# Substitutions in a nanobody designed against a RelE/ParE family toxin

The target is a type II toxin-antitoxin system RelE/ParE family toxin from Raoultibacter: MTVVKRTGTFNENVLAKVDSIRVLNEIERKIILLETVPSLGANDLPASIQHRFGTNVRRIVCPPFLIIYEYFEDADVVIVYDLIHGRQAY

The starting binder is a nanobody (VHH): QVQLVESGGGLVQAGDSLRLSCAASGRTFSTYIMGWFRQALGKEREFVAVIFPARNKAYYTDSVKGRFTISRDNAKNTVYLQMNSLKPEDTAVYYCARGSWGVNFGTISSSSYAYWGQGTQVTVSS

Folding the sequences together gives this model.
């Protein structure tokens, strides 16, 4: 199983920005899925986000948010970088 | 070893308020999520509220939102549930729970909680 790690920024932004228990649980479900499907997210992020996080980042949509992460195939590790509002990405 | 002891339950009339307390024993109370669940006779145990150590962020099931408030006092190792505008539908045994190590979100499932109190009965008459 792929190792999934979360940054402190991600953890703090979830609690600061997510007010719905339903959205909170959806985020957790998606993070759990990355243990088995690390390529789940799409890689269609804009250049401004890639400058911030790198060119190999992926996103998972949990409306109204995006989960920004990277999969490191050689180590079989996912790092979850941040939760951002979809309006801020596009 | 962690022990959780609920208190403050009782019989009240619809519209009344009650405050439940949950005293936690053991170290590191302040670093875990704490939750309240309830179980009405003949029904499945259901999530009521959770409070996170970070920012004391709280979440509630929809049926209690605006009426119930979860809070914590780290100095006393105690979690509270203030229940206002009580309804007969709130009648249940209320359980305090402490999150498992490493659980950050997934808070509505009882499997996310490692330690449970014995419960306190709340009965709301019409």
């Amino acid at each position: 199983m792929t190792v999934v790690k979360r940054t402190g920024t991600f953890n703090e932004n979830v609690l600061a920005k997510v007010d719905s228990i339903r959205v909170l649980n959806e985020i957790e479900r998606k993070i759990i899925l990355l243990e088995t499907v690390p390529s789940l997210g799409a890689n269609d992020l804009p250049a401004s986000i890639q400058h911030r996080f790198g060119t190999n980042v992926r996103r998972i949509v949990c409306p109204p948010f995006l989960i920004i992460y990277e999969y490191f195939e050689d180590a079989d590790v996912v790092i979850v970088y941040d939760l951002i509002h979809g309006r801020q990405a596009y | 070893q962690v022990q959780l002891v609920e208190s403050g339950g009782g019989l009240v009339q619809a519209g009344d308020s009650l405050r439940l307390s949950c005293a936690a024993s053991g170290r590191t109370f302040s670093t875990y999520i704490m939750g309240w669940f309830r179980q009405a006779l003949g029904k499945e145990r259901e999530f009521v509220a959770v409070i996170f150590p970070a920012r004391n962020k709280a979440y509630y099931t929809d049926s209690v939102k605006g009426r119930f408030t979860i809070s914590r006092d780290n100095a006393k190792n105690t979690v509270y549930l203030q229940m206002n505008s009580l309804k007969p539908e709130d009648t249940a045994v209320y359980y305090c729970a402490r999150g498992s190590w490493g659980v950050n979100f997934g808070t509505i499932s009882s499997s996310s909680y490692a330690y449970w109190g014995q419960g306190t009965q709340v009965t709301v008459s019409s």

The site comprises helical target residues from F10 to E28, the intervening V18–S20 loop, and R6 on a strand. In the starting binder, CDR2 residues K57 and Y59 engage the loop, F52 lies against target L15, and R55 pairs with target E12. CDR3 contributes F105 and I108, and framework F47 meets target I21. Numbering is sequential along each chain and follows no antibody scheme.

All structures and outcomes here are computed, and none has been confirmed by experiment. Each mutant is compared with the working design, the best binder up to that point.

## 1. A54Y and Y59F

In CDR2, A54 only grazes target L15, while Y59 hydrogen-bonds to the target's V18 backbone and rests on D19, S20, I21 and L24. Together the substitutions give a large predicted gain, and both enter the working design.

Y54 reaches target E12 and L15, and F59 covers the same patch as before without the hydrogen bond. Added nonpolar burial may explain the gain, but neither substitution can be credited alone.

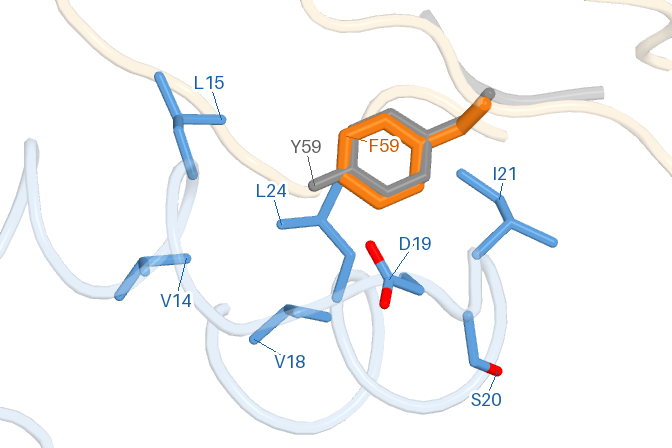
Y59F with the old side chain in gray, the new one in orange, and target residues including V18, D19, I21 and L24 in blue. These views use one predicted model apiece and draw its polar contacts as dashes; the description keeps to bonds found in a majority of the models.

## 2. T107V

T107 in CDR3 makes marginal contact with target I21 and L24. Valine is predicted to be advantageous and is carried forward.

The pose shifts, and the V107 backbone hydrogen-bonds to target E28. Binder K65 gains a hydrogen bond to the target's D19 backbone, and the binder's W101 backbone gains one to target R6. The benefit probably comes from this reseating more than from direct valine contacts.

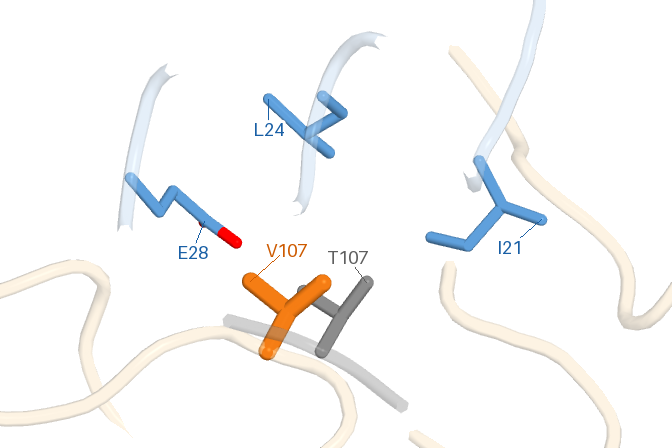
T107V beside target I21, L24 and E28.

## 3. F52W and N104L

F52 in CDR2 lies against target L15, and N104 in CDR3 brushes target I32 and E35. Predicted affinity is much lower, and the working design stands.

W52 adds target L24, while L104 settles on N11, V14 and L15 in an altered pose. Binder K57 and K65 lose their hydrogen bonds to the L15 and D19 backbones, suggesting that the added bulk displaces the binder.

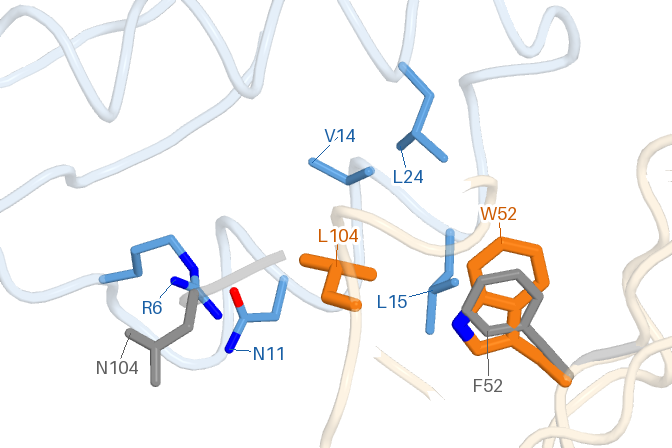
F52W and N104L near target N11, V14, L15 and L24, with the old binder overlaid on the new pose.

## 4. G106Y and I108N

Within CDR3, G106 sits at the edge of target E28 and I32, and I108 contacts I21 and N25. The pair is computed to be strongly unfavorable and is dropped.

Y106 spreads over target N25, E28 and I32, and N108 hydrogen-bonds to N25, but binder K65 and W101 lose hydrogen bonds. Either the loss of glycine's flexibility or a polar group beside I21 could be responsible.

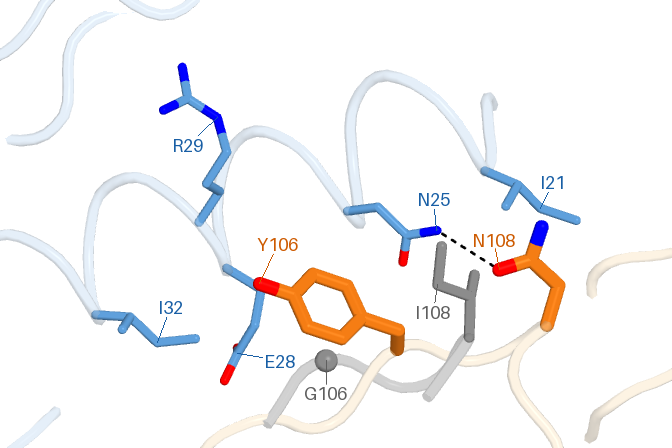
G106Y and I108N with target I21, N25, E28 and I32.

## 5. G102S and V107I

G102 in CDR3 scarcely reaches target R6, while V107 bonds to target E28 through its backbone. The result is a large predicted loss, so neither substitution is kept.

S102 finds no stable partner, and I107 presses on target I21 and L24. The pose moves, separating binder W101 from R6 and breaking the bond from K65 to target D19. The CDR3 loop may lack room for one or both larger residues.

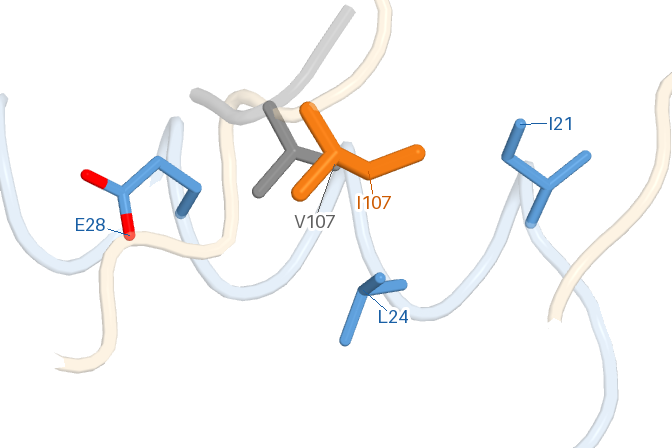
V107I next to target I21, L24 and E28.

## 6. F59Y and I108A

Binder F59 covers the target loop along with I21 and L24, and I108 rests on I21 and N25. This mutant is predicted to weaken binding and is set aside.

Y59 recovers its hydrogen bond to the V18 backbone, but A108 hardly reaches the helix, and binder K65 loses its bond to D19. Reduced packing at 108 is a plausible cause, although the tyrosine may contribute.

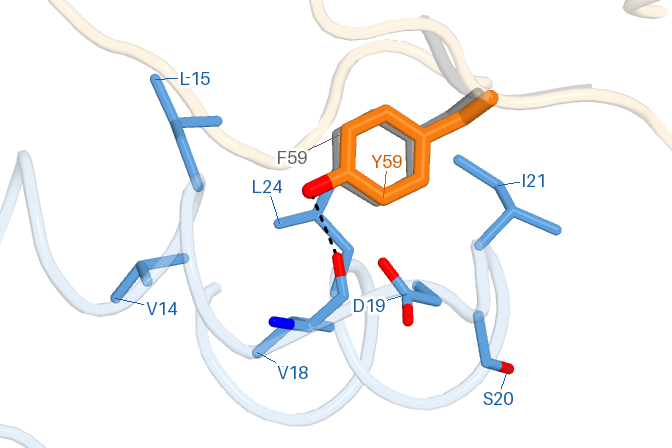
F59Y among target L15, V18, D19, S20, I21 and L24.

## 7. I108L

This substitution replaces I108, which contacts target I21 and N25, with its isomer. Predicted affinity is lower, and isoleucine stays.

L108 touches the same residues, yet the pose changes, and binder K57 loses its packing on L15 and K65 its bond to D19. Side-chain shape therefore appears to matter here as well as hydrophobicity.

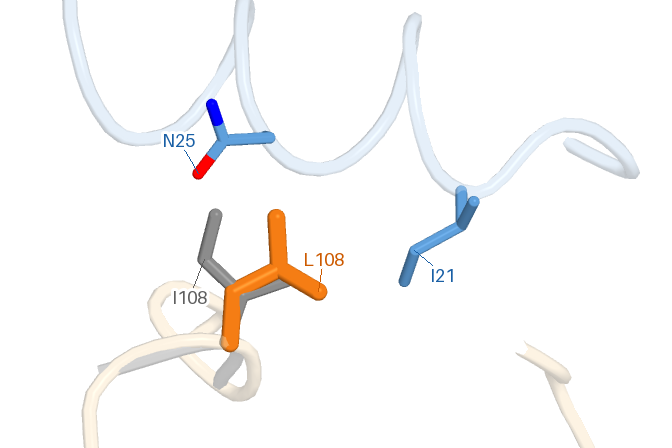
I108L against target I21 and N25.

## 8. F59H and W101H

F59 spans the target loop. W101 in CDR3 contacts target R6, N11, V14 and L15, with hydrogen bonds to R6 and E28. The histidines are predicted to be severely damaging and are not retained.

H59 bonds to the D19 backbone but keeps its packing only on I21, while H101 just skims N11 and L15. The binder shifts, and its F47 leaves I21. Smaller, more polar rings probably cover these nonpolar surfaces poorly.

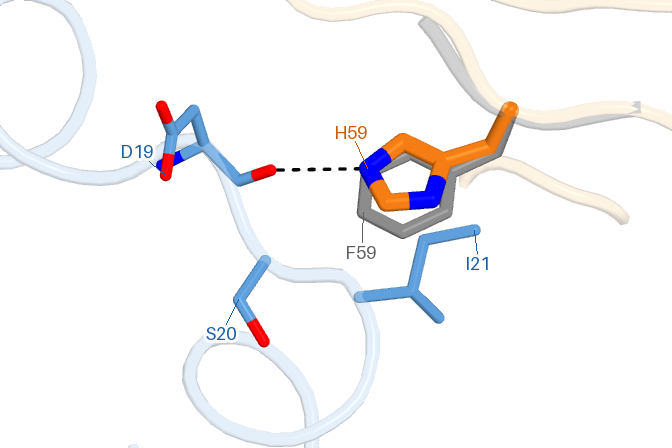
F59H with target D19, S20 and I21, the old binder superimposed on the new pose.

## 9. N104G

Binder N104 makes only glancing contact with target I32 and E35. Glycine is predicted to be tolerated, with essentially no change, and the working design keeps asparagine.

G104 lies loosely near target R6 and E28, and binder F52 gains contact with L24. The asparagine side chain seems to contribute little.

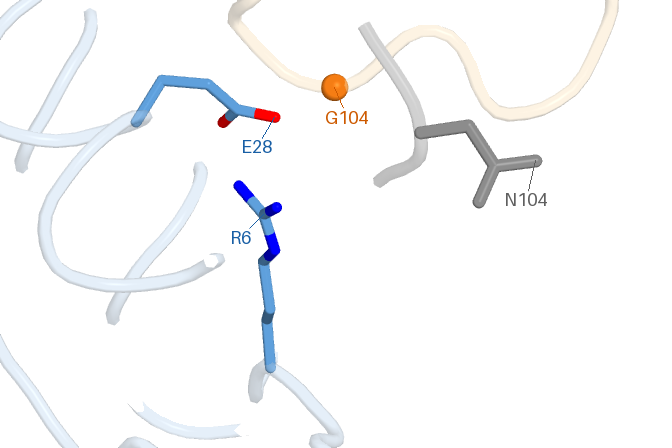
N104G near target R6 and E28, with the old binder overlaid on the new pose.

## 10. G99A and N104G

G99 in CDR3 has no persistent target contact, and N104 is at the fringe of target I32 and E35. The combination is predicted to strengthen binding and becomes the working design.

A99 also lacks a steady contact, and G104 remains peripheral. Binder F52, F59 and F105 gain target L24, L15 and F10, respectively, while W101 releases R6 and N11. Since N104G alone is neutral, the gain points to A99, which may shape the loop by itself or together with G104.

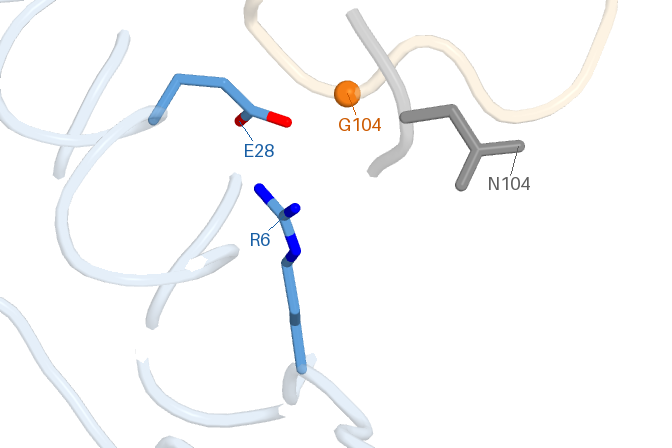
N104G beside target R6 and E28, the old binder superimposed on the new pose.

## 11. F59K

Binder F59 now contacts target L15, V18, D19, S20, I21 and L24. Lysine brings a large predicted loss and is discarded.

The mutant cannot be placed reliably on the target, so its contacts are unknown. A flexible, charged chain is probably a poor replacement for a ring on this largely nonpolar patch.

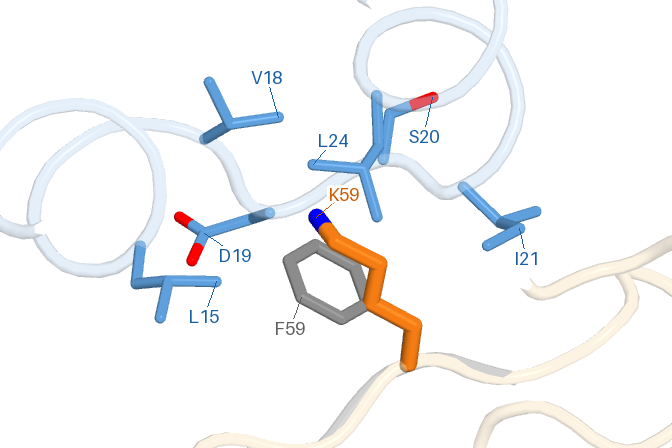
F59K overlaid on the earlier pose, with target L15, V18, D19, I21 and L24.

## 12. G106D

Binder G106 lightly touches target E28. Aspartate is computed to be highly unfavorable, so glycine remains.

D106 makes only faint contact with target N25, E28 and R29, and binder F105 loses F10. Repulsion from E28 is possible, but the earlier loss involving tyrosine suggests that the loop may simply need glycine here.

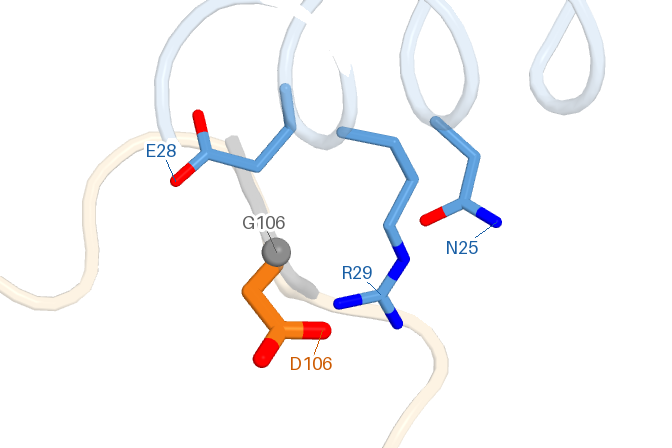
G106D near target N25, E28 and R29.

## 13. Y54I and F105L

Y54 rests on target E12 and L15. F105 in CDR3 nestles among target F10, N11, V14, L15, L24 and E28. Predicted affinity is far lower, and the pair is rejected.

I54 retains only L15. L105 keeps the backbone hydrogen bond to E28 and reaches I27, but gives up F10, N11 and L15. Leucine likely underfills the space, though its effect is not isolated.

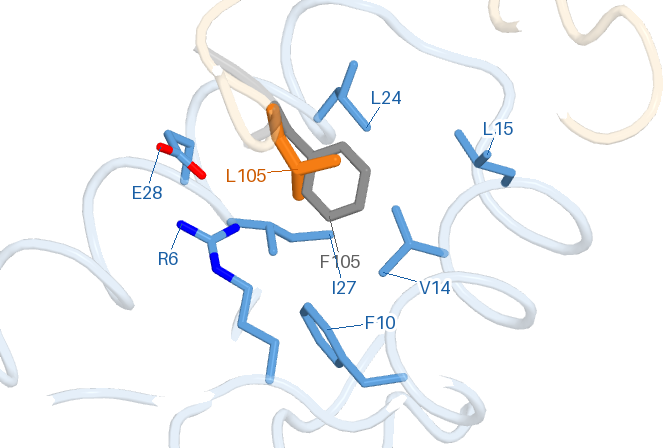
F105L amid target F10, V14, L15, L24, I27 and E28.

## 14. Y54P

Here Y54, the CDR2 contact with target E12 and L15, is replaced alone. Predicted affinity is about the same, and the working design keeps tyrosine.

P54 has no lasting contact with the target. The tyrosine's packing thus appears dispensable, which makes F105L the likelier cause of the preceding loss.

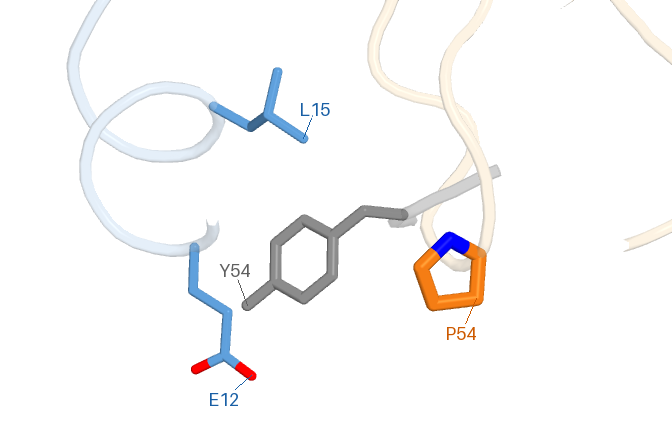
Y54P beside target E12 and L15.

## 15. F52I and F105L

Binder F52 lies on target L15 and L24, both also part of the patch around F105. The two aliphatic replacements are predicted to weaken binding greatly and are not adopted.

I52 hardly meets L15, and L105 loses N11, L15 and its hydrogen bond to E28. The pose shifts, and binder Y54 and K57 also stop packing on L15. Uncovering this leucine may account for the loss.

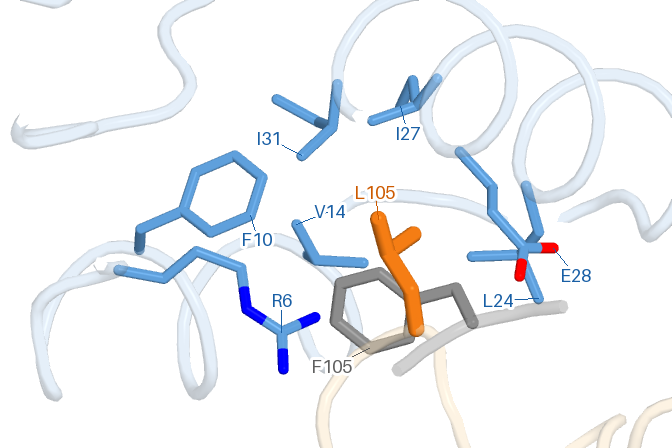
F105L with target F10, V14, L24, I27 and E28.

## 16. F52V and F59K

Both CDR2 phenylalanines contact target L15 and L24, and F59 also covers the loop. The mutant is predicted to be very damaging, and both rings stay.

No dependable binding geometry emerges. F59K alone already causes a large loss, so the effect of valine cannot be read from this result.

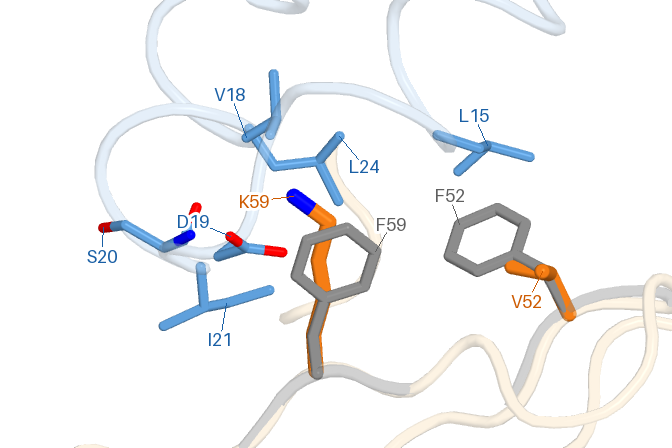
F52V and F59K overlaid on the earlier pose, with target L15, V18, I21 and L24.

## 17. F52L and G104S

F52 sits against target L15 and L24, whereas G104 grazes target R6 and E28. A large predicted loss follows, leaving the working design unchanged.

The modelled placement is too uncertain for contacts to explain the result. Because position 104 accepts both asparagine and glycine, removal of the F52 ring is the more likely cause.

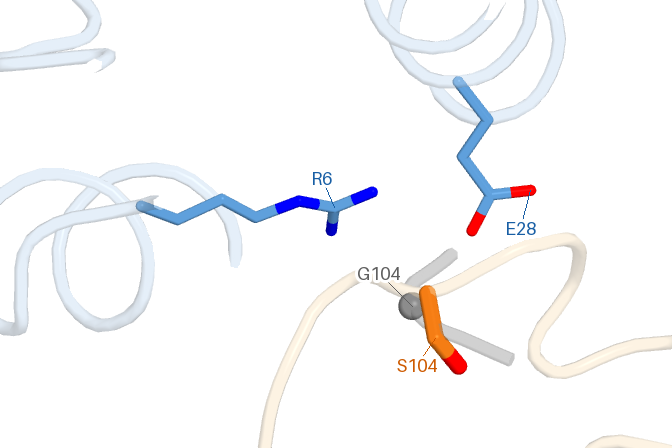
G104S near target R6 and E28.

## 18. F52M and G106N

These substitutions alter F52, which lies over target L15 and L24, and G106, which borders target E28. They are computed to be strongly unfavorable and are dropped.

The complex again has no trustworthy pose. Methionine lacks the flat ring and asparagine may constrain CDR3, so either could be at fault.

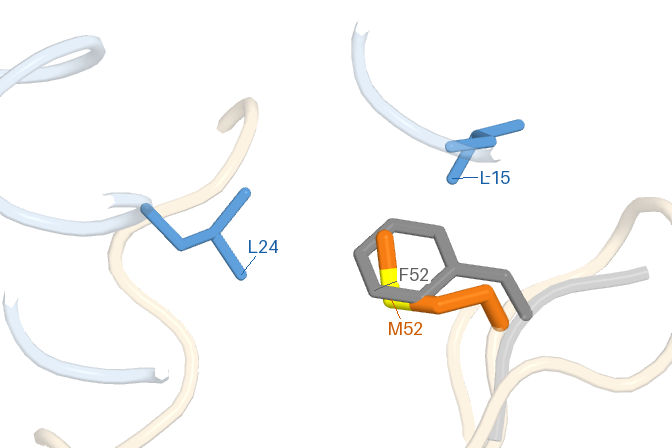
F52M beside target L15 and L24.

## 19. Y54M and G104H

Y54 contacts target E12 and L15, and G104 is just within reach of target R6 and E28. The pair is predicted to be tolerated but offers no clear gain and is not carried forward.

M54 preserves the tyrosine's contacts, H104 leans on R6, and binder R55 meets target A16. Both substituted positions appear peripheral enough to accept varied side chains.

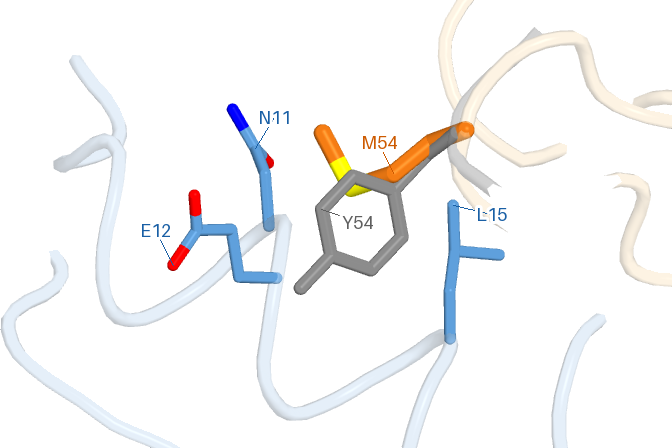
Y54M with target N11, E12 and L15.

## What the target wants from a binder

The best design carries A54Y, Y59F, G99A, N104G and T107V, and its predicted affinity is much higher than that of the starting binder, with a confidently modelled interface.

Its sequence is: QVQLVESGGGLVQAGDSLRLSCAASGRTFSTYIMGWFRQALGKEREFVAVIFPYRNKAFYTDSVKGRFTISRDNAKNTVYLQMNSLKPEDTAVYYCARASWGVGFGVISSSSYAYWGQGTQVTVSS

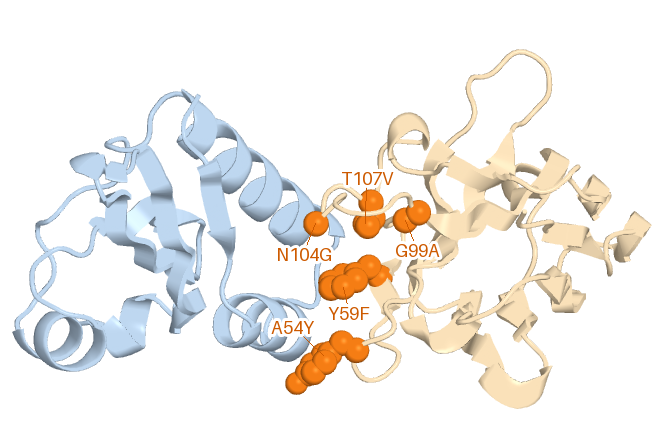
The final complex, with the target in pale blue, the binder in pale orange and side chains that differ from the start as orange spheres.

The predictions favor aromatic coverage of the target's nonpolar surface around V14, L15, I21 and L24, supplied by binder F52, F59 and F105. The evidence is most direct at 59, since 52 and 105 change only alongside other positions. Binder I108 and F47 complete the packing on I21, with isoleucine preferred to leucine at 108. At the target loop, binder K57 forms a salt bridge with D19, and both K57 and K65 hydrogen-bond to the target backbone, although neither lysine is tested by substitution.

In CDR3, the predictions favor compact residues that probably set the loop's shape: alanine at 99, glycine at 106 and valine at 107. Positions 54 and 104 allow more variety. The changes to avoid, on this computed evidence, are lysine at 59, aspartate at 106, and combinations that replace the central phenylalanines or add bulk to CDR3 at the expense of existing contacts.